# An antibody Fv against a clostridial DUF370 protein

The antibody covered a mixed surface on its target, a DUF370 domain-containing protein from Clostridia. Nonpolar side chains from strands and a helix lay alongside charged residues and exposed backbone groups.

Target sequence: MYLHLGAETVVRTDSIVAVCDLDNASSSHITREALRAAEKAGKVVNVADDLPKSFVVCREDGKTRIYLSQLNTATLLKRAENISFD

Starting heavy and light variable domains: VH: QVQLQESGPGLVKPSQTLSLTCSFSGFSNNYNALYAGWIRQPSGKGLEWLAHILTPRNKAYNPSLKSRLTISKDTSKNQVSLKITSVTAADTAVYFCAHLDIFLFYFDYWGQGTLVTVSS VL: DIQMTQSTSSLSASVGDRVTITCRASQSISKYVNWYQQKPGKAVKLLIYYASTLQSGVPSRFSGSGSGTDYTLTISSLQQEDFATYFCQQAYNDPYTFGQGTKLEIK

The predicted pose of the binder on its target:
């Protein structure tokens, strides 16, 4: 099962470790340092050119990728809900 | 202040299953998610990573031990558990649990460790 | 698996000395190396992550450097409380492997 992060970017839902709001997470000194270090390490993927609102941490096959999405966390969680129907 | 505490049996007989529990406290804000791993250290030796758990569906095990290891977590109790089946004397060690950073995969907070001795 | 080698198992030094501990990876790990301090009877303490980033609360006399396969931990002016065993750990790929440790002892 896949989750759309915007534009043409999809990720496997079982690879998702965290979905975080950039406004709230960016105010945290620890999270800001970790994200900067991950960007320097080449782990960050911009989903689109617009200013991002959220980041999604994915881990698959021992590798980490952090996707910067223009969708907020509420929108991403709604998309995840709509994929999982009962 | 983030704190971790290991709980284990102290003494286990060969061929039995070793069960360990790590209890987390002091989490707030950025540490509400239980991302954790287990590391062991035989007496006078180095550190060996055993396993980590990020989500119930995102786990990893040391390949040399994978068939004997099971890691799980109970978020409602703030606990992470490790089982090691078919233990031998080679499994005698101090067992540590540690919080794991999901961005760069470092262990930022560790428990004090619990000694487990495998002996007849 | 990626092996981490700390070629020196024990170092003797005096308070005030500059100490360098080295760690070599069996392949390039792109700065995915962490450094830990262990004292007898105490929890392991993270010092440095991603080769050179100092963990919060760690004294500035600790620093890390390196790239590719070769990494170092430096203590610029050794203090009494710094006598401990130091481990490097690679975070590039599972399984996360540690060096065998370097014990720093009083001269």
């Amino acid at each position: 099962m896949y989750l759309h992060l915007g534009a043409e970017t999809v990720v496997r839902t079982d690879s998702i470790v965290a979905v975080c709001d950039l406004d709230n997470a960016s105010s945290s000194h620890i999270t800001r340092e970790a994200l900067r270090a991950a960007e320097k390490a080449g782990k960050v993927v911009n989903v689109a050119d617009d200013l991002p609102k959220s980041f999604v941490v994915c881990r698959e096959d021992g590798k980490t990728r952090i996707y910067l999405s223009q969708l907020n966390t509420a929108t991403l969680l709604k998309r995840a809900e709509n994929i999982s129907f009962d | 202040q983030v704190q971790l505490q290991e709980s284990g049996p102290g003494l286990v007989k060969p061929s039995q299953t070793l069960s360990l529990t790590c209890s987390f406290s002091g989490f707030s804000n950025n540490y509400n998610a239980l991302y954790a791993g287990w590391i062991r250290q035989p007496s006078g030796k180095g550190l060996e990573w055993l396993a980590h758990i990020l989500t119930p569906r995102n786990k990893a095990y040391n390949p040399s031990l994978k068939s004997r290891l099971t890691i799980s977590k109970d978020t409602s109790k703030n606990q992470v558990s490790l089982k090691i089946t078919s233990v031998t004397a080679a499994d005698t060690a101090v067992y540590f649990c540690a919080h794991l950073d999901i961005f760069l995969f470092y262990f930022d907070y560790w428990g004090q460790g619990t000694l487990v001795t495998v002996s007849s | 698996d990626i092996q981490m080698t700390q070629s020196t198992s024990s170092l003797s030094a005096s308070v005030g000395d500059r100490v360098t501990i080295t760690c070599r990876a069996s392949q390039s790990i792109s700065k995915y190396v962490n450094w830990y301090q262990q004292k007898p009877g105490k929890a392991v303490k993270l010092l440095i992550y991603y080769a050179s980033t100092l963990q919060s609360g760690v004294p500035s006399r600790f620093s890390g450097s390196g790239s590719g396969t070769d990494y170092t931990l430096t203590i610029s002016s050794l203090q009494q409380e710094d006598f401990a065993t130091y481990f490097c750990q690679q975070a590039y790929n599972d399984p996360y492997t540690f060096g065998q440790g370097t014990k720093l002892e009083i001269k």

Residues are numbered sequentially along each chain, and those marked heavy or light belong to the antibody. All structures and binding effects here were computed, and would need to be confirmed by experiment. Each variant was made from, and compared with, the incumbent, meaning the best design up to that point.

## The heavy-chain loops

The first variant changed heavy Ile102 to Thr in CDR-H3, where the isoleucine rested against target Val17. In terms of predicted binding, this was a step backward from the starting design. The variant could not be placed reliably on the target, but a smaller, more polar side chain plausibly made a poorer partner for valine.

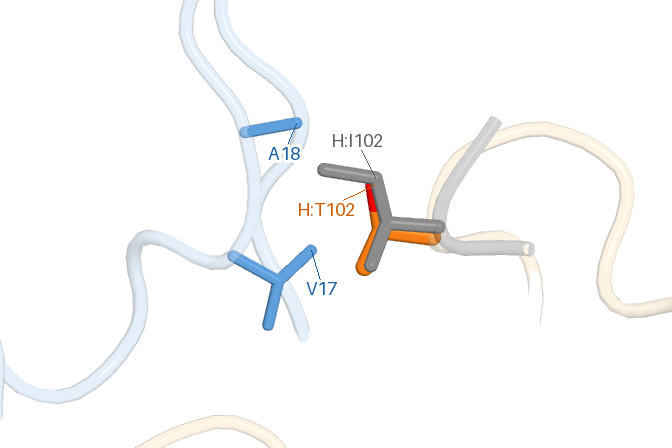
Heavy Ile102 to Thr near target Val17 and Ala18, with the old binder laid onto the new pose, the old side chain gray, the new one orange and target residues blue. In every panel, a dashed line is a polar contact in that particular model; the description keeps to bonds found in a majority of the models.

Heavy Asp101 to Leu replaced a neighboring residue that had no persistent contact with the target. Modelled binding deteriorated, and the binding geometry was uncertain. Direct contacts did not explain the loss.

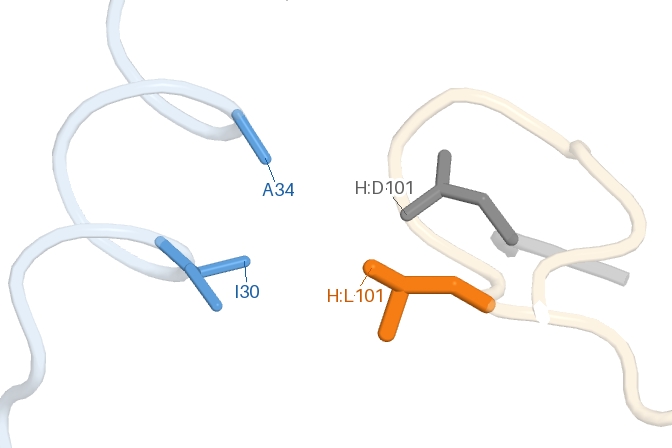
Heavy Asp101 to Leu, with target Ile30 and Ala34.

Heavy Arg57 to His was paired with light Asp94 to Ala. The CDR-H2 arginine lay against target Asp14, while the CDR-L3 aspartate formed a salt bridge with target Arg59 and touched target Gly62. This antibody was predicted to hold the target less firmly, in no well-defined orientation. Either mutation could have removed a favorable pairing of charges.

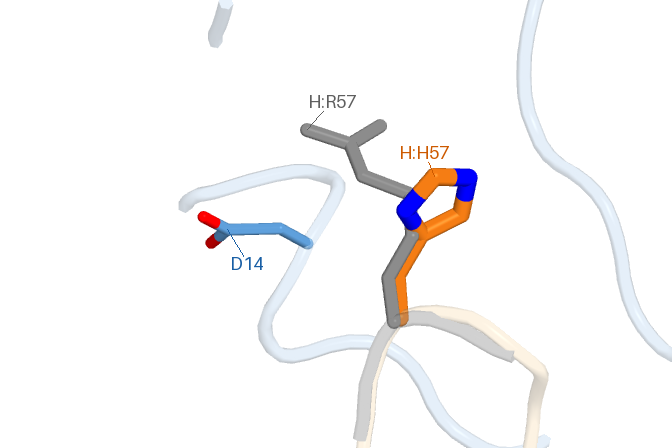
Heavy Arg57 to His beside target Asp14.

Heavy Arg57 to Asn altered the same neighbor of target Asp14 alone. The computed change in binding was a decrease, again without a dependable structure. Neither asparagine nor a mostly neutral histidine supplies arginine's reach and positive charge, which may have mattered beside an aspartate.

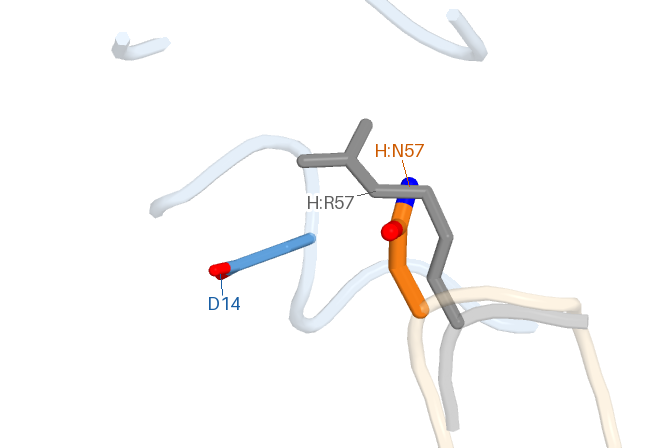
Heavy Arg57 to Asn beside target Asp14.

Heavy Phe103 to Asp replaced the CDR-H3 ring that sat on target Phe55 and Val57. It produced much weaker predicted binding and left the antibody's placement unresolved. A carboxylate is costly to bury, so it was probably ill suited to this nonpolar patch.

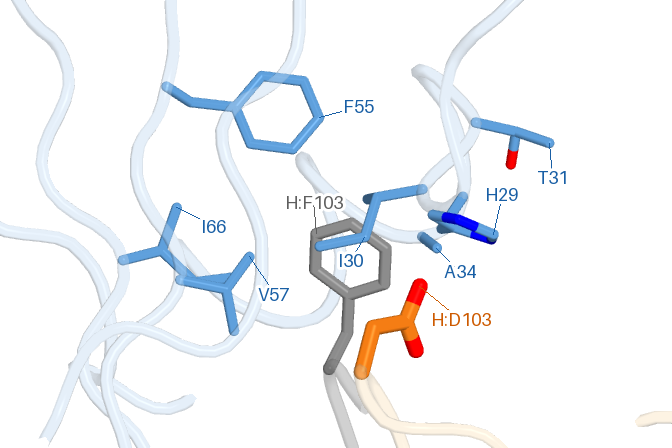
Heavy Phe103 to Asp, with target Ala34, Phe55, Val57 and Ile66.

Heavy Asn30 to Gly, in CDR-H1, came with heavy Asp101 to Lys; neither original residue consistently touched the target. With both introduced, the expected affinity fell, and no trustworthy arrangement emerged. Both variants lacking heavy Asp101 fared worse, suggesting a role in loop shape, although the glycine could also have contributed here.

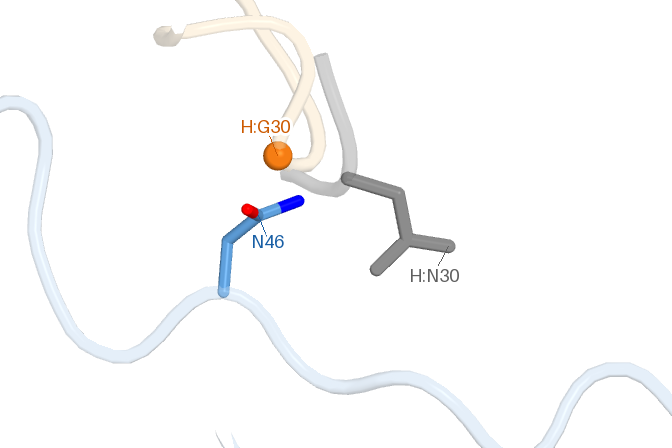
Heavy Asn30 to Gly with target Asn46, the old binder superimposed on the new pose.

Heavy Leu54 to Met changed a CDR-H2 residue nestled against target Val17 and Arg59. For modelled binding, it was a large step backward. The new contacts could not be established, but the site may have needed leucine's branched shape as well as its hydrophobicity. The starting design remained the incumbent.

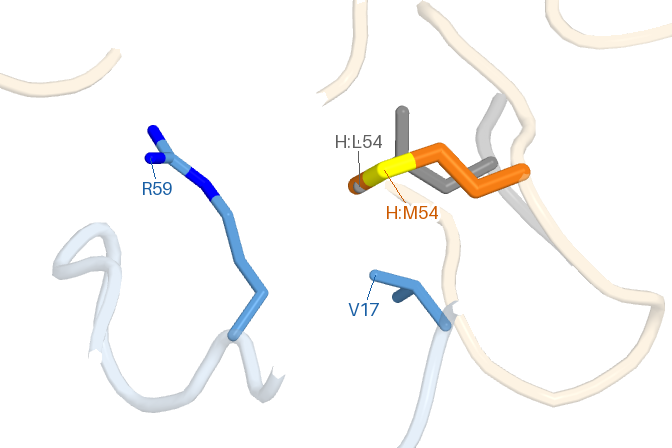
Heavy Leu54 to Met, with target Val17 and Arg59.

## Around target Lys43 and the nonpolar patch

Light Tyr32 to Asn shortened a CDR-L1 side chain that leaned on target Lys43. Predicted binding improved greatly, and this variant became the incumbent. The asparagine only grazed the lysine, but the antibody shifted, bringing heavy Thr55 against target Val17 and heavy Leu104 against target Lys43. Removing the bulky ring may have let the heavy chain settle more favorably.

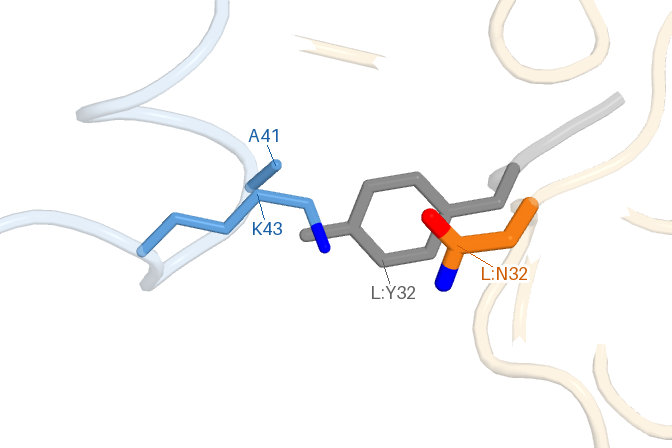
Light Tyr32 to Asn, with target Ala41 and Lys43.

Heavy Tyr35 to Val was combined with heavy Phe103 to Leu. In the shifted complex, the CDR-H1 tyrosine touched target Val17, and the phenylalanine lay among target Ala34, Leu35, Ala38, Phe55 and Ile66. The modelled antibody held the target less firmly.

The valine made no lasting contact. The leucine lost target Ala38 and Phe55, although it reached target Val57 and its backbone hydrogen-bonded to target Lys43. Contacts elsewhere with target Asp14, Arg59 and Lys63 also lapsed. The smaller side chains probably filled the interface less well, but their effects could not be separated.

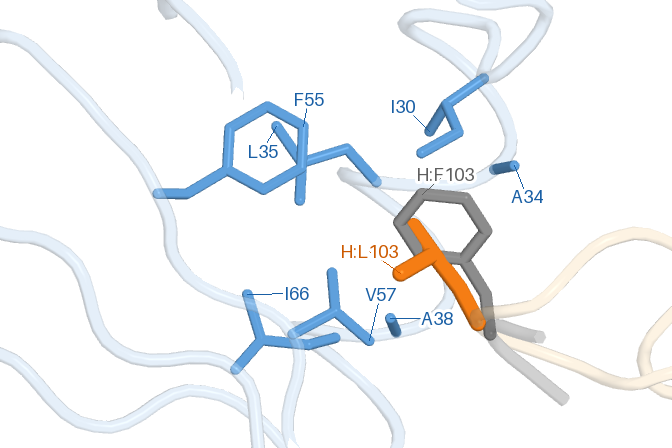
Heavy Phe103 to Leu among target Ala34, Leu35, Ala38, Phe55, Val57 and Ile66.

Heavy Thr55 to Ile changed another CDR-H2 neighbor of target Val17. The computed result was a large decrease in binding. Isoleucine kept that contact and added target Phe85, but heavy Tyr35 and Ile102 stopped packing against the valine, and heavy Asn58 lost its hydrogen bond to the target Asp14 backbone. Heavy Tyr35 now bonded to the valine's backbone, and heavy Asn58 touched that residue. The extra bulk apparently disturbed the surrounding fit.

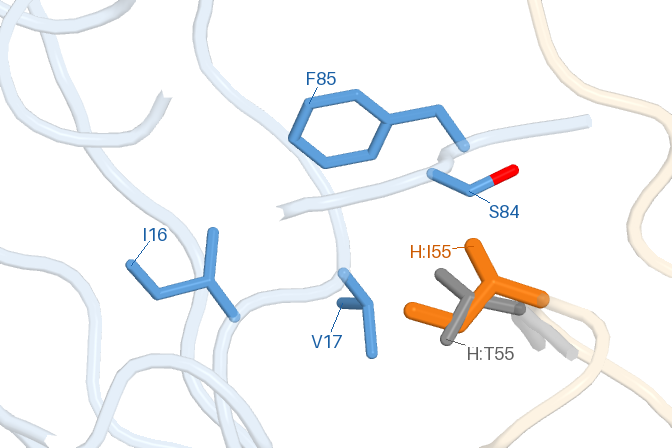
Heavy Thr55 to Ile, with target Ile16, Val17, Ser84 and Phe85.

Heavy Leu104 to Gln accompanied light Tyr50 to Val. The leucine had touched target Ala37 and Lys43, and the CDR-L2 tyrosine target Ala41. Together the mutations produced weaker predicted binding. Glutamine lay against target Ala37 and Ala38 and hydrogen-bonded to target Lys43 and the Ala37 backbone, while valine met target Lys40. The new bonds may not have repaid the cost of taking an amide from water, or the missing ring may have mattered.

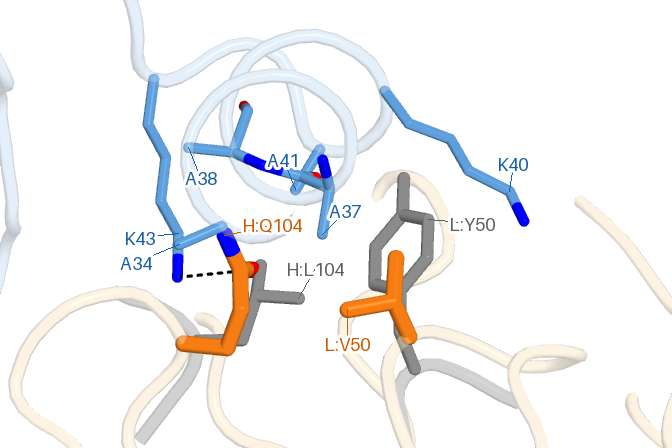
Heavy Leu104 to Gln and light Tyr50 to Val, with target Ala37, Ala38, Lys40, Ala41 and Lys43.

## Target Arg59, its adjoining loop and Val17

Heavy Asn58 to Trp replaced a residue that hydrogen-bonded to the backbone at target Asp14 and Arg59. With tryptophan introduced, the expected affinity fell sharply. No reliable structure resulted, but the large indole probably could not reproduce the small amide's bonding geometry.

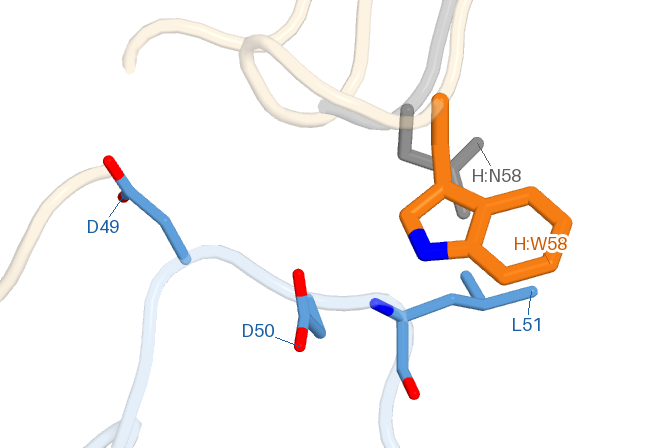
Heavy Asn58 to Trp with target Asp49, Asp50 and Leu51, the old binder overlaid on the new pose.

Heavy Tyr31 to Leu was paired with light Asn93 to Ile. The tyrosine had no stable target contact, whereas the asparagine hydrogen-bonded to target Lys63. In predicted binding, the pair was an improvement, and both mutations joined the incumbent. The leucine only brushed target Thr31, while the isoleucine lay along target Gly62 and Lys63. Light Tyr92 gained packing against that lysine, and light Asp94 met the glycine, forming a backbone-to-backbone hydrogen bond. A closer CDR-L3 fit was a plausible cause, though neither mutation was tested alone.

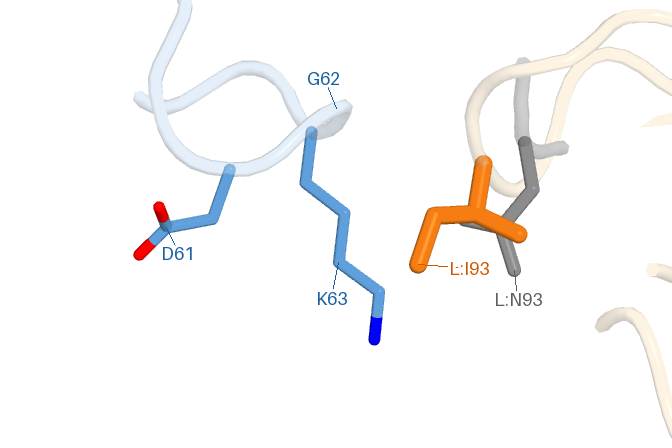
Light Asn93 to Ile, with target Asp61, Gly62 and Lys63.

Heavy Ile102 to Pro came with light Tyr92 to Trp. The isoleucine had touched target Val17 and Val57, and the tyrosine both packed against and hydrogen-bonded to target Lys63. Modelled binding deteriorated severely. Proline exchanged the valine contacts for a backbone hydrogen bond to target Thr64, and tryptophan kept only the packing. Heavy Asn58 also lost its bond to the target Arg59 backbone. As with threonine, poorer nonpolar contact at heavy position 102 was a likely cost, though the light mutation could have shared the blame.

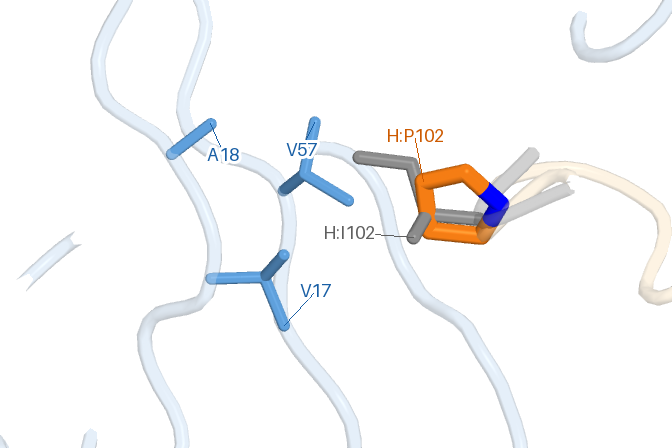
Heavy Ile102 to Pro, with target Val17, Ala18 and Val57.

Heavy Tyr35 to Pro replaced the ring beside target Val17. The antibody was predicted to hold the target less firmly. Proline, like valine earlier, made no sustained contact, suggesting that this position needed a longer side chain.

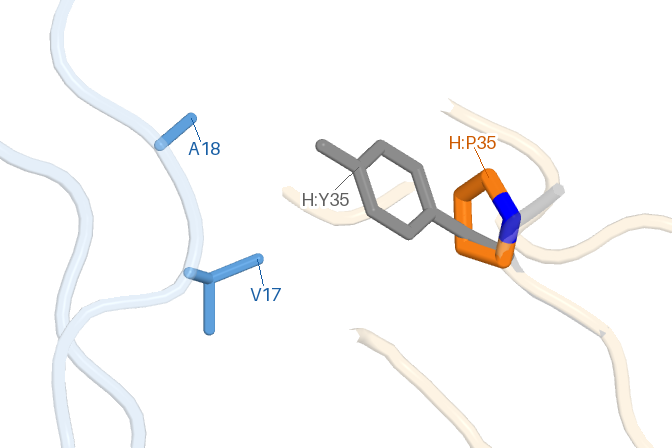
Heavy Tyr35 to Pro, with target Val17 and Ala18.

Light Tyr96 to Asp changed a CDR-L3 residue that hydrogen-bonded to target Arg59. The computed change in binding was an increase, and the variant became the incumbent. Aspartate had no persistent target contact, so the contacts did not explain the gain. Longer-range attraction to the arginine was one possibility.

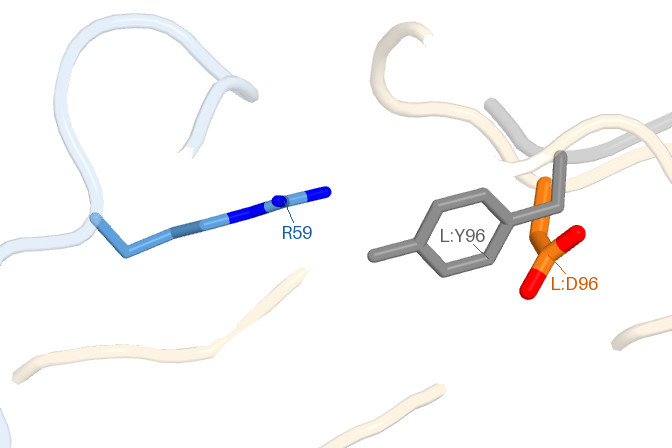
Light Tyr96 to Asp, with target Arg59.

Heavy Phe105 to Glu replaced a CDR-H3 ring lying against target Arg59. It produced weaker predicted binding. Glutamate still touched the arginine, added a salt bridge to it and hydrogen-bonded to target Thr64, but heavy Asn58 lost its bonds to the target backbone at Asp14 and Arg59. Those losses, with the cost of burying a charge, may have outweighed the additions.

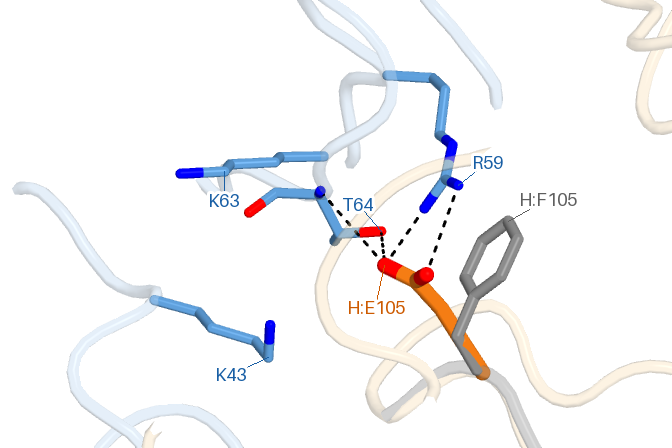
Heavy Phe105 to Glu, with target Lys43, Arg59, Lys63 and Thr64.

## The whole interface

The best design carried heavy Tyr31 to Leu together with light Tyr32 to Asn, Asn93 to Ile and Tyr96 to Asp. It was predicted to bind far better than the start, and its interface was modelled with confidence.

Final sequence: VH: QVQLQESGPGLVKPSQTLSLTCSFSGFSNNLNALYAGWIRQPSGKGLEWLAHILTPRNKAYNPSLKSRLTISKDTSKNQVSLKITSVTAADTAVYFCAHLDIFLFYFDYWGQGTLVTVSS VL: DIQMTQSTSSLSASVGDRVTITCRASQSISKNVNWYQQKPGKAVKLLIYYASTLQSGVPSRFSGSGSGTDYTLTISSLQQEDFATYFCQQAYIDPDTFGQGTKLEIK

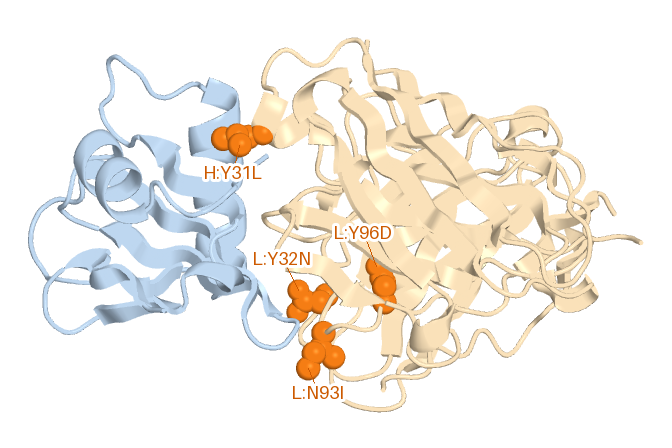
The final complex, with the target pale blue, the binder pale orange and side chains that differ from the start as orange spheres.

The predictions favored a nonpolar core: aromatic heavy Phe103 in the patch around target Phe55, with branched heavy Leu54 and Ile102, long heavy Tyr35 and compact heavy Thr55 around target Val17. Beside this core they favored positive heavy Arg57 near target Asp14, the small amide of heavy Asn58 against the target backbone, and the ring of heavy Phe105 on target Arg59.

In the light chain, the preferred design had small, polar Asn32, which in the final model hydrogen-bonded to target Lys43. It also had acidic residues at light positions 94 and 96, the former paired with target Arg59, and light Tyr92 and Ile93 against target Lys63. The predictions argued against shrinking the core residues or making them polar, adding bulk at heavy positions 55 and 58, replacing heavy Asp101, or gaining hydrogen bonds at the expense of the existing fit.